The target was riboflavin kinase from Percomorphaceae.

Target sequence: MKSLPYFCRGEVIRGFGRGSKELGIPTANFSDSVVDNLPPDISTGIYYGWACVGNGDVYKMVMSIGWNPYYKNSKKSMETHVIHKFKEDFYGEILSVVMVGYIRPERTFNSIEALIAAINSDIEEAKVKLELPEHLKLRDDNFFKSAPSSSLPLTTATTTTNIASTSQMILNGH

Starting minibinder sequence: LKKYLLGKITEEDLSILDEEDQKVFRELAEQYGGFSAEFFASQVRRLIRAKEREREERERERER

All structures and binding effects reported here were predicted by computation, and none was measured.

## Design 1: D13W/Y32E/F40T

With D13W/Y32E/F40T, the binder's predicted grip on the target loosened relative to the parent (the best design so far, here the starting sequence). Binder F40 had rested against target I119, whereas D13 and Y32 had no stable contacts. The variant could not be placed reliably. Losing the F40 ring was a plausible cause, although the substitutions were not separated.

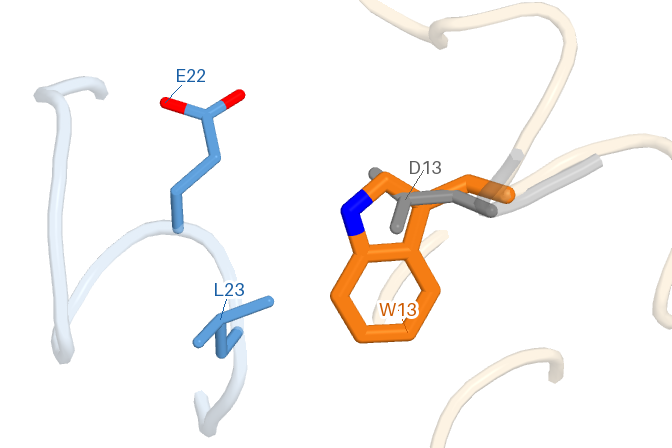
D13W near target E22 and L23, with the old side chain in gray, the new one in orange and target residues in blue. Throughout, dashed lines are the polar contacts of just the one model drawn; some don't hold up in repeat predictions, and the text doesn't count them.

## Design 2: F35Q

Predicted affinity was roughly maintained with F35Q, and the parent was kept. In the binder loop before helix 3, F35 had touched target V12, N29, T80 and V82, while glutamine lay against target F90 instead. That new contact may have offset the loss of the ring.

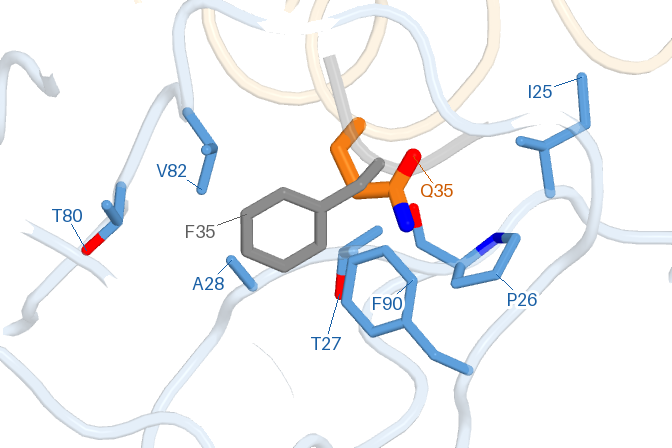
F35Q with target T27, A28, T80, V82 and F90.

## Design 3: F39L/Q43F/R45Y

Computed affinity following F39L/Q43F/R45Y turned out lower. On binder helix 3, F39 had contacted target S64, E79, T80, H81 and I119. Binder Q43 had hydrogen-bonded to target S64 and touched L115 and I119, while R45 had no steady partner. No dependable binding mode emerged, possibly because leucine filled less space and phenylalanine could not supply the hydrogen bond.

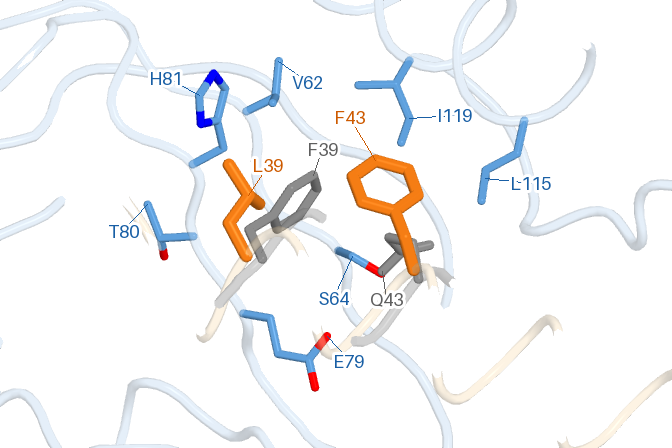
F39L and Q43F, overlaid on the parent's pose, with target S64, E79, H81, L115 and I119.

## Design 4: F35G/R45Y/L47D

In the parent, F35G/R45Y/L47D appeared unfavorable to predicted binding. It removed the binder's F35 ring and put a charge in place of L47, which had nestled against target F109 and I112. The complex was too uncertain to interpret, but aspartate would be expected to suit that nonpolar patch poorly.

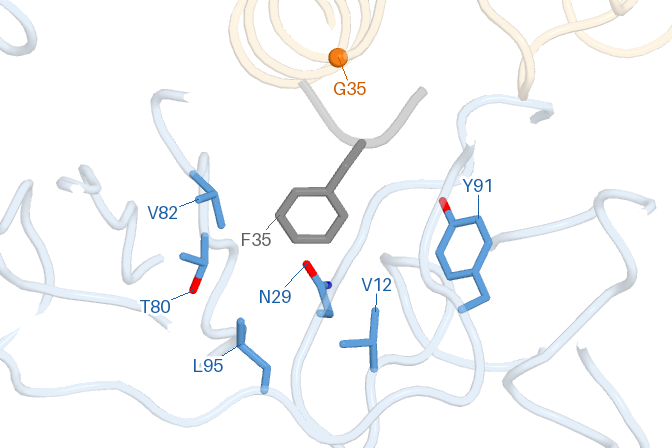
F35G with target V12, N29, T80 and V82.

## Design 5: D21L/Y32E/Q43T

The outcome of D21L/Y32E/Q43T was a predicted loss of binding. On binder helix 2, D21 had met target S111 and I112, hydrogen-bonding to the I112 backbone. A leucine side chain cannot form that bond, and threonine at binder position 43 may have been too short to reach target S64. Without a trustworthy pose, both explanations remained inferences.

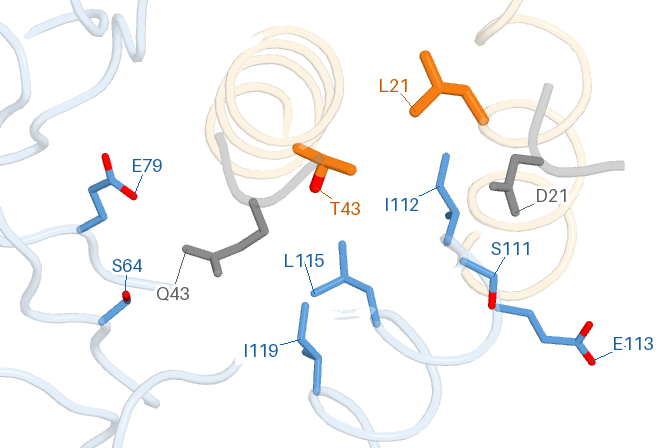
Q43T and D21L, overlaid on the parent's pose, with target S64, S111, I112 and L115.

## Design 6: F39L

The modelled grip of the F39L variant loosened. Binder F39 had bridged the target strands carrying S64 and E79–H81 and the helix carrying I119, and with leucine no clear placement was found. This single substitution suggested that the site needed a broad ring as well as hydrophobicity.

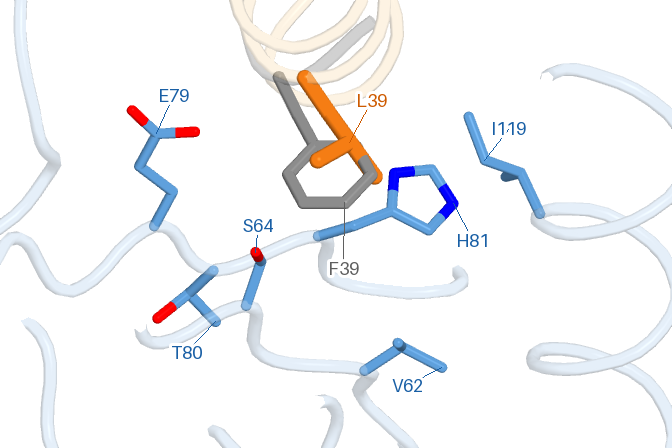
F39L with target V62, S64, E79, T80, H81 and I119.

## Design 7: S36G/F40W/E52Q

Predicted affinity improved with S36G/F40W/E52Q, which became the parent. The binder shifted, and W40 reached target I116 as well as I119. Binder G36 gave up the serine's hydrogen bond to target H81, and position 52 still had no regular partner. Wider coverage of the target helix by the indole was a likely contributor, though it was not tested alone.

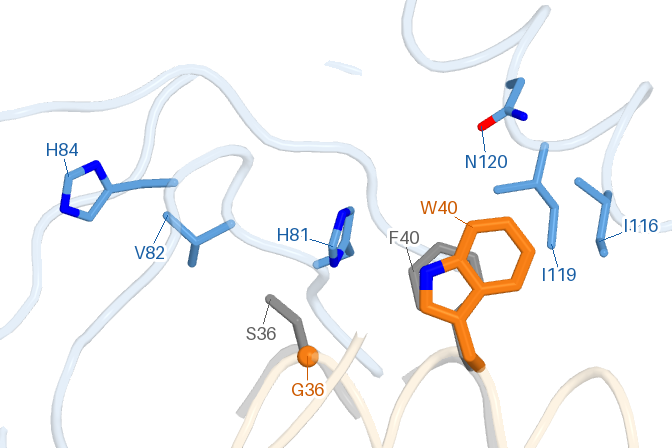
F40W and S36G with target H81, I116 and I119.

## Design 8: F35Q

Computed affinity following F35Q turned out lower in the new parent. Binder F35 had lain against target V12 and F90, but glutamine only grazed target H84 and F86 as the binder moved. A new hydrogen bond from binder E38 to the target G15 backbone apparently did not repay the lost nonpolar contact.

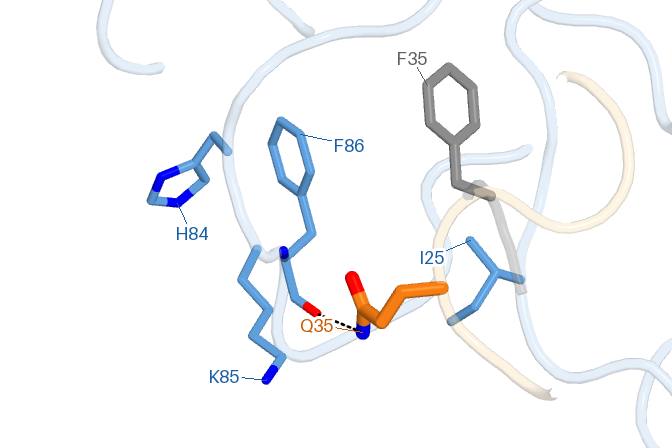
F35Q, with the parent overlaid on the new pose, near target H84, K85 and F86.

## Design 9: E38L/A41E/Q43R

E38L/A41E/Q43R appeared strongly unfavorable to predicted binding. Binder E38 had touched target T27 and hydrogen-bonded to Y91, Q43 had lain along target L115 and I119, and A41 had no stable contact. The variant lacked a credible bound arrangement. Losing the hydrogen bond and placing a long, charged arginine beside nonpolar residues may both have contributed.

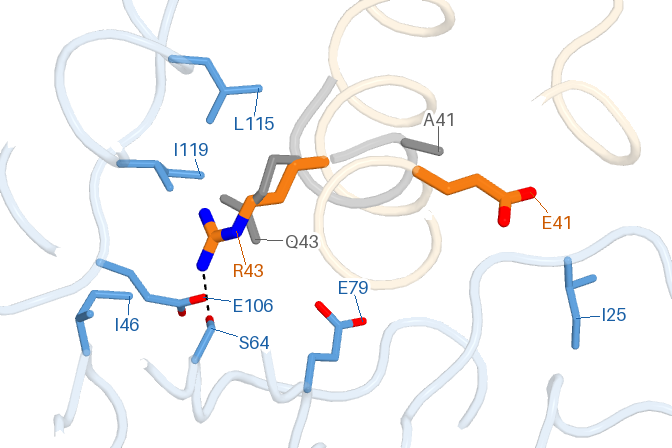
Q43R and A41E with target S64, E79, L115 and I119.

## Design 10: Y4F/F35G/E38Y

Y4F/F35G/E38Y resulted in a loss of modelled binding. Binder position 35 exchanged its contacts with target V12 and F90 for a backbone hydrogen bond to D89, which binder F4 now also touched. Binder Y38 hydrogen-bonded to target R14 instead of Y91 and leaned on P26 and Y91. Further contacts formed with target I25 and S64, but the missing F35 ring may have outweighed them.

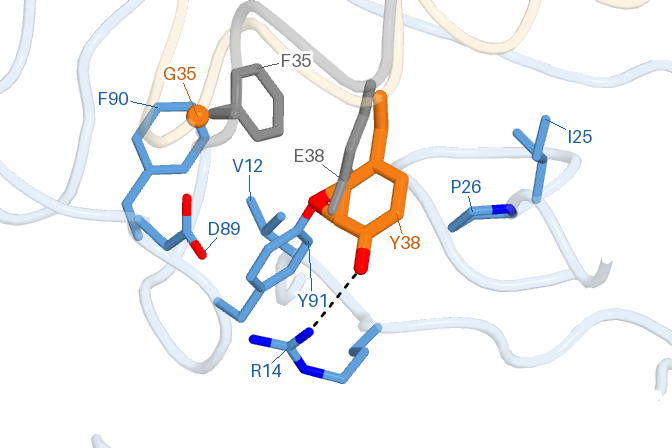
F35G and E38Y with target V12, R14, D89, F90 and Y91.

## Design 11: R45L

The predicted grip of the R45L variant tightened, and the substitution was carried forward. On binder helix 3, arginine had only brushed target G24, whereas leucine settled against the target loop residues P69 and Y70, whose rings suit a nonpolar partner. The accompanying shift may also have helped, bringing binder F39 to target V62 and S64, and binder S42 to target E79.

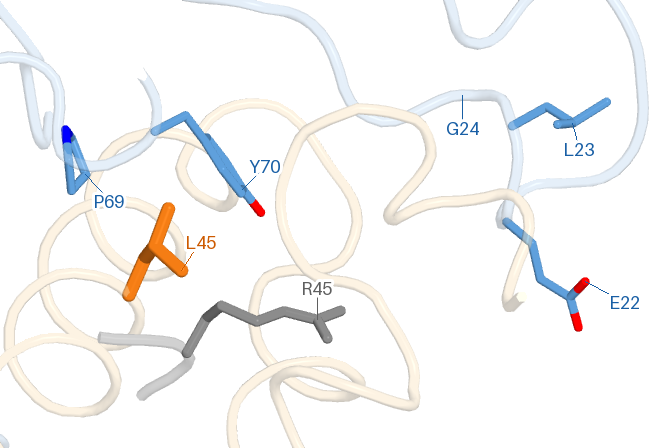
R45L with target G24, P69 and Y70.

## Design 12: F39L

Predicted affinity worsened sharply when F39L was made in this parent. Binder F39 had sat among target V62, S64, E79, T80, H81 and I119, and the leucine variant again could not be positioned with confidence. As in design 6, the smaller side chain probably failed to fill the site.

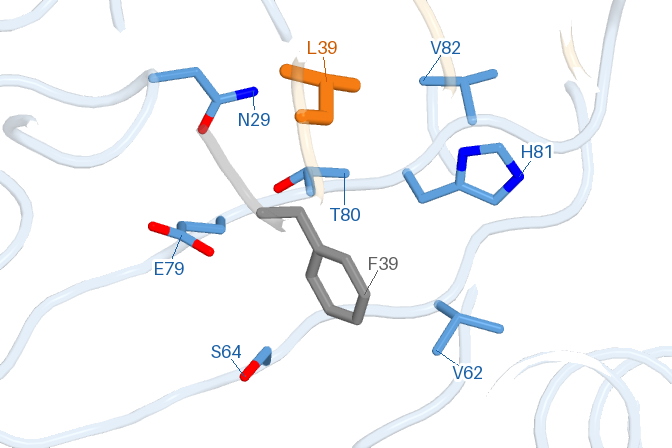
F39L with target V62, S64, E79, T80 and H81.

## Design 13: S42F

Computed affinity following S42F was essentially unchanged, so the parent stood. Binder S42 had touched target E79, and phenylalanine extended to P69, Y70 and S77 as well. Binder R46 gained a hydrogen bond to target S64, while F39 lost target T80. The contacts did not explain why the wider coverage brought no benefit.

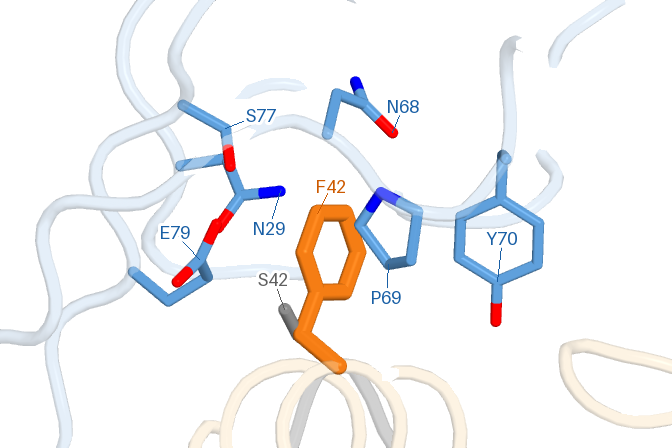
S42F with target P69, Y70, S77 and E79.

## Design 14: Q31Y

In the parent, Q31Y seemed unfavorable to modelled binding. Q31 on binder helix 2 had no lasting contact, and tyrosine scarcely reached target K85. Binder F25 gained target I112, but F39 lost target V62 and T80, and S42 lost target E79. The cost therefore appeared indirect, arising from poorer seating of helix 3.

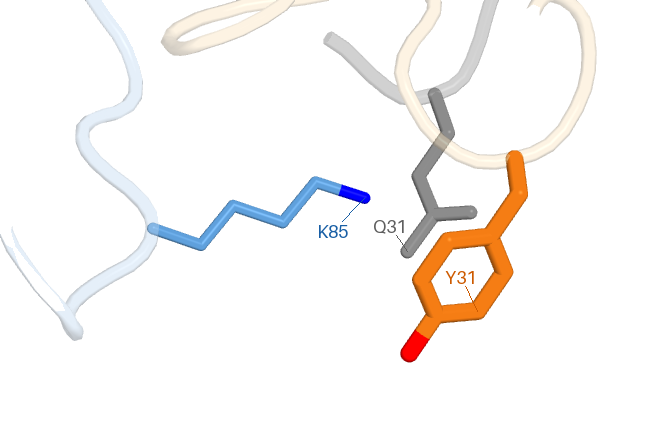
Q31Y with target K85.

## Design 15: K3R/L6G/R46P

The outcome of K3R/L6G/R46P was a predicted gain in binding, and all three were kept. Binder K3 and, marginally, L6 had touched target L23. Binder R46 had contacted target P69, hydrogen-bonded to S77 and the W67 backbone, and formed salt bridges with E79 and E106. None of the replacements engaged the target steadily.

As the binder moved, F39 gained target M63, W40 lost target I116, and L45 left target P69 and Y70. These changes, mostly losses, did not explain the gain. Proline may have altered helix 3 so that it seated differently, but its effect was not isolated.

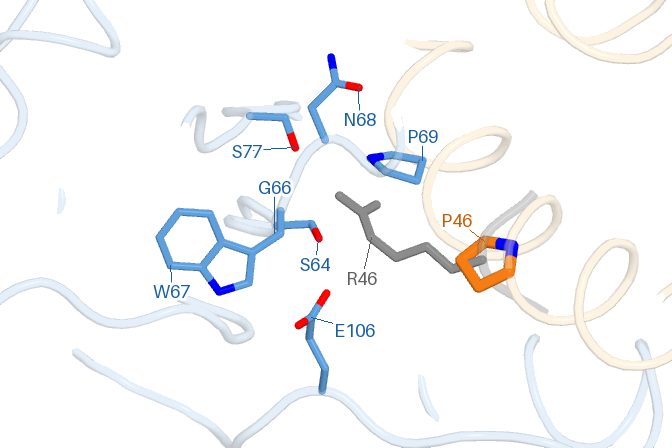
R46P with target W67, P69, S77 and E106.

## Design 16: L17M/V24Y/F25V

Predicted affinity worsened greatly with L17M/V24Y/F25V. Each of these binder positions still touched target I112, and Y24 also reached E113 and I116. Binder W40 regained target I116 but lost its hydrogen bond to H81, and F35 lost target F86. Redistributing bulk around target I112 may have disturbed these more distant interactions.

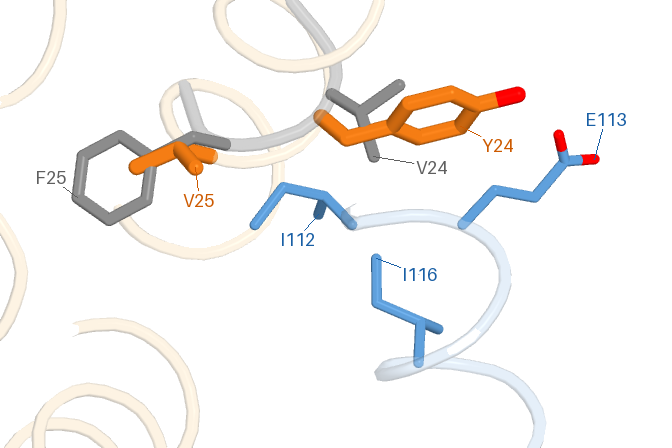
V24Y and F25V with target I112, E113 and I116.

## Design 17: F35Q

Computed affinity following F35Q turned out far lower in this parent. Binder F35 had occupied a nonpolar pocket formed by target A28, V53, V82, F86 and F90, of which glutamine retained only F86. The hydrogen bond from binder W40 to target H81 also disappeared. Together with designs 2 and 8, this suggested that the ring mattered more as its surroundings became more hydrophobic.

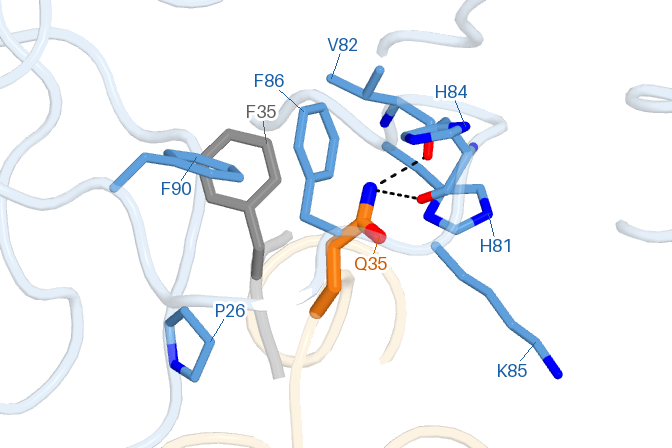
F35Q with target H81, V82, F86 and F90.

## Overall design and target preferences

Design 15 was the best overall, carrying K3R/L6G/S36G/F40W/R45L/R46P/E52Q. It was predicted to bind far better than the starting sequence, with a confidently modelled interface.

Final sequence: LKRYLGGKITEEDLSILDEEDQKVFRELAEQYGGFGAEFWASQVLPLIRAKQREREERERERER

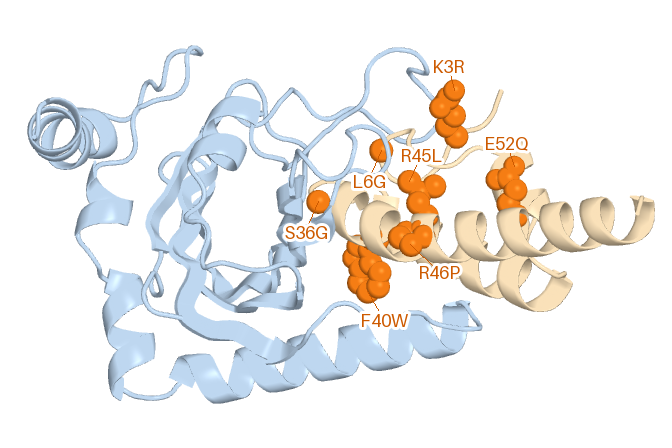
The whole final complex, with the target in pale blue, the binder in pale orange and side chains that differ from the start as orange spheres.

The predictions favored an aromatic core on the binder. F39 spanned the target strand residues V62–S64 and E79–H81 and reached I119, while F35 filled the pocket around target V82, F86 and F90. Single substitutions supported both phenylalanines. Binder W40, introduced only in combination, covered target L115 and I119 and hydrogen-bonded to H81.

Around this core, the favored design presented nonpolar side chains to the target helix: binder L17, V24, F25, V44 and L47 surrounded target I112, and L28 met target I116. Polar binder side chains supplied hydrogen bonds, from D21 and K51 to the target backbone at I112 and N110, and from E38 and Q43 to target T27 and S64, respectively.

The predictions disfavored leucine at binder position 39, tyrosine at 31, and glutamine at 35 once that site was nonpolar. Combinations that replaced D21, E38 or Q43, shrank position 40, charged position 47 or reshaped the cluster around target I112 also fared worse. Extra contacts alone did not ensure better predicted binding, which appeared to depend more on keeping the aromatic core well seated.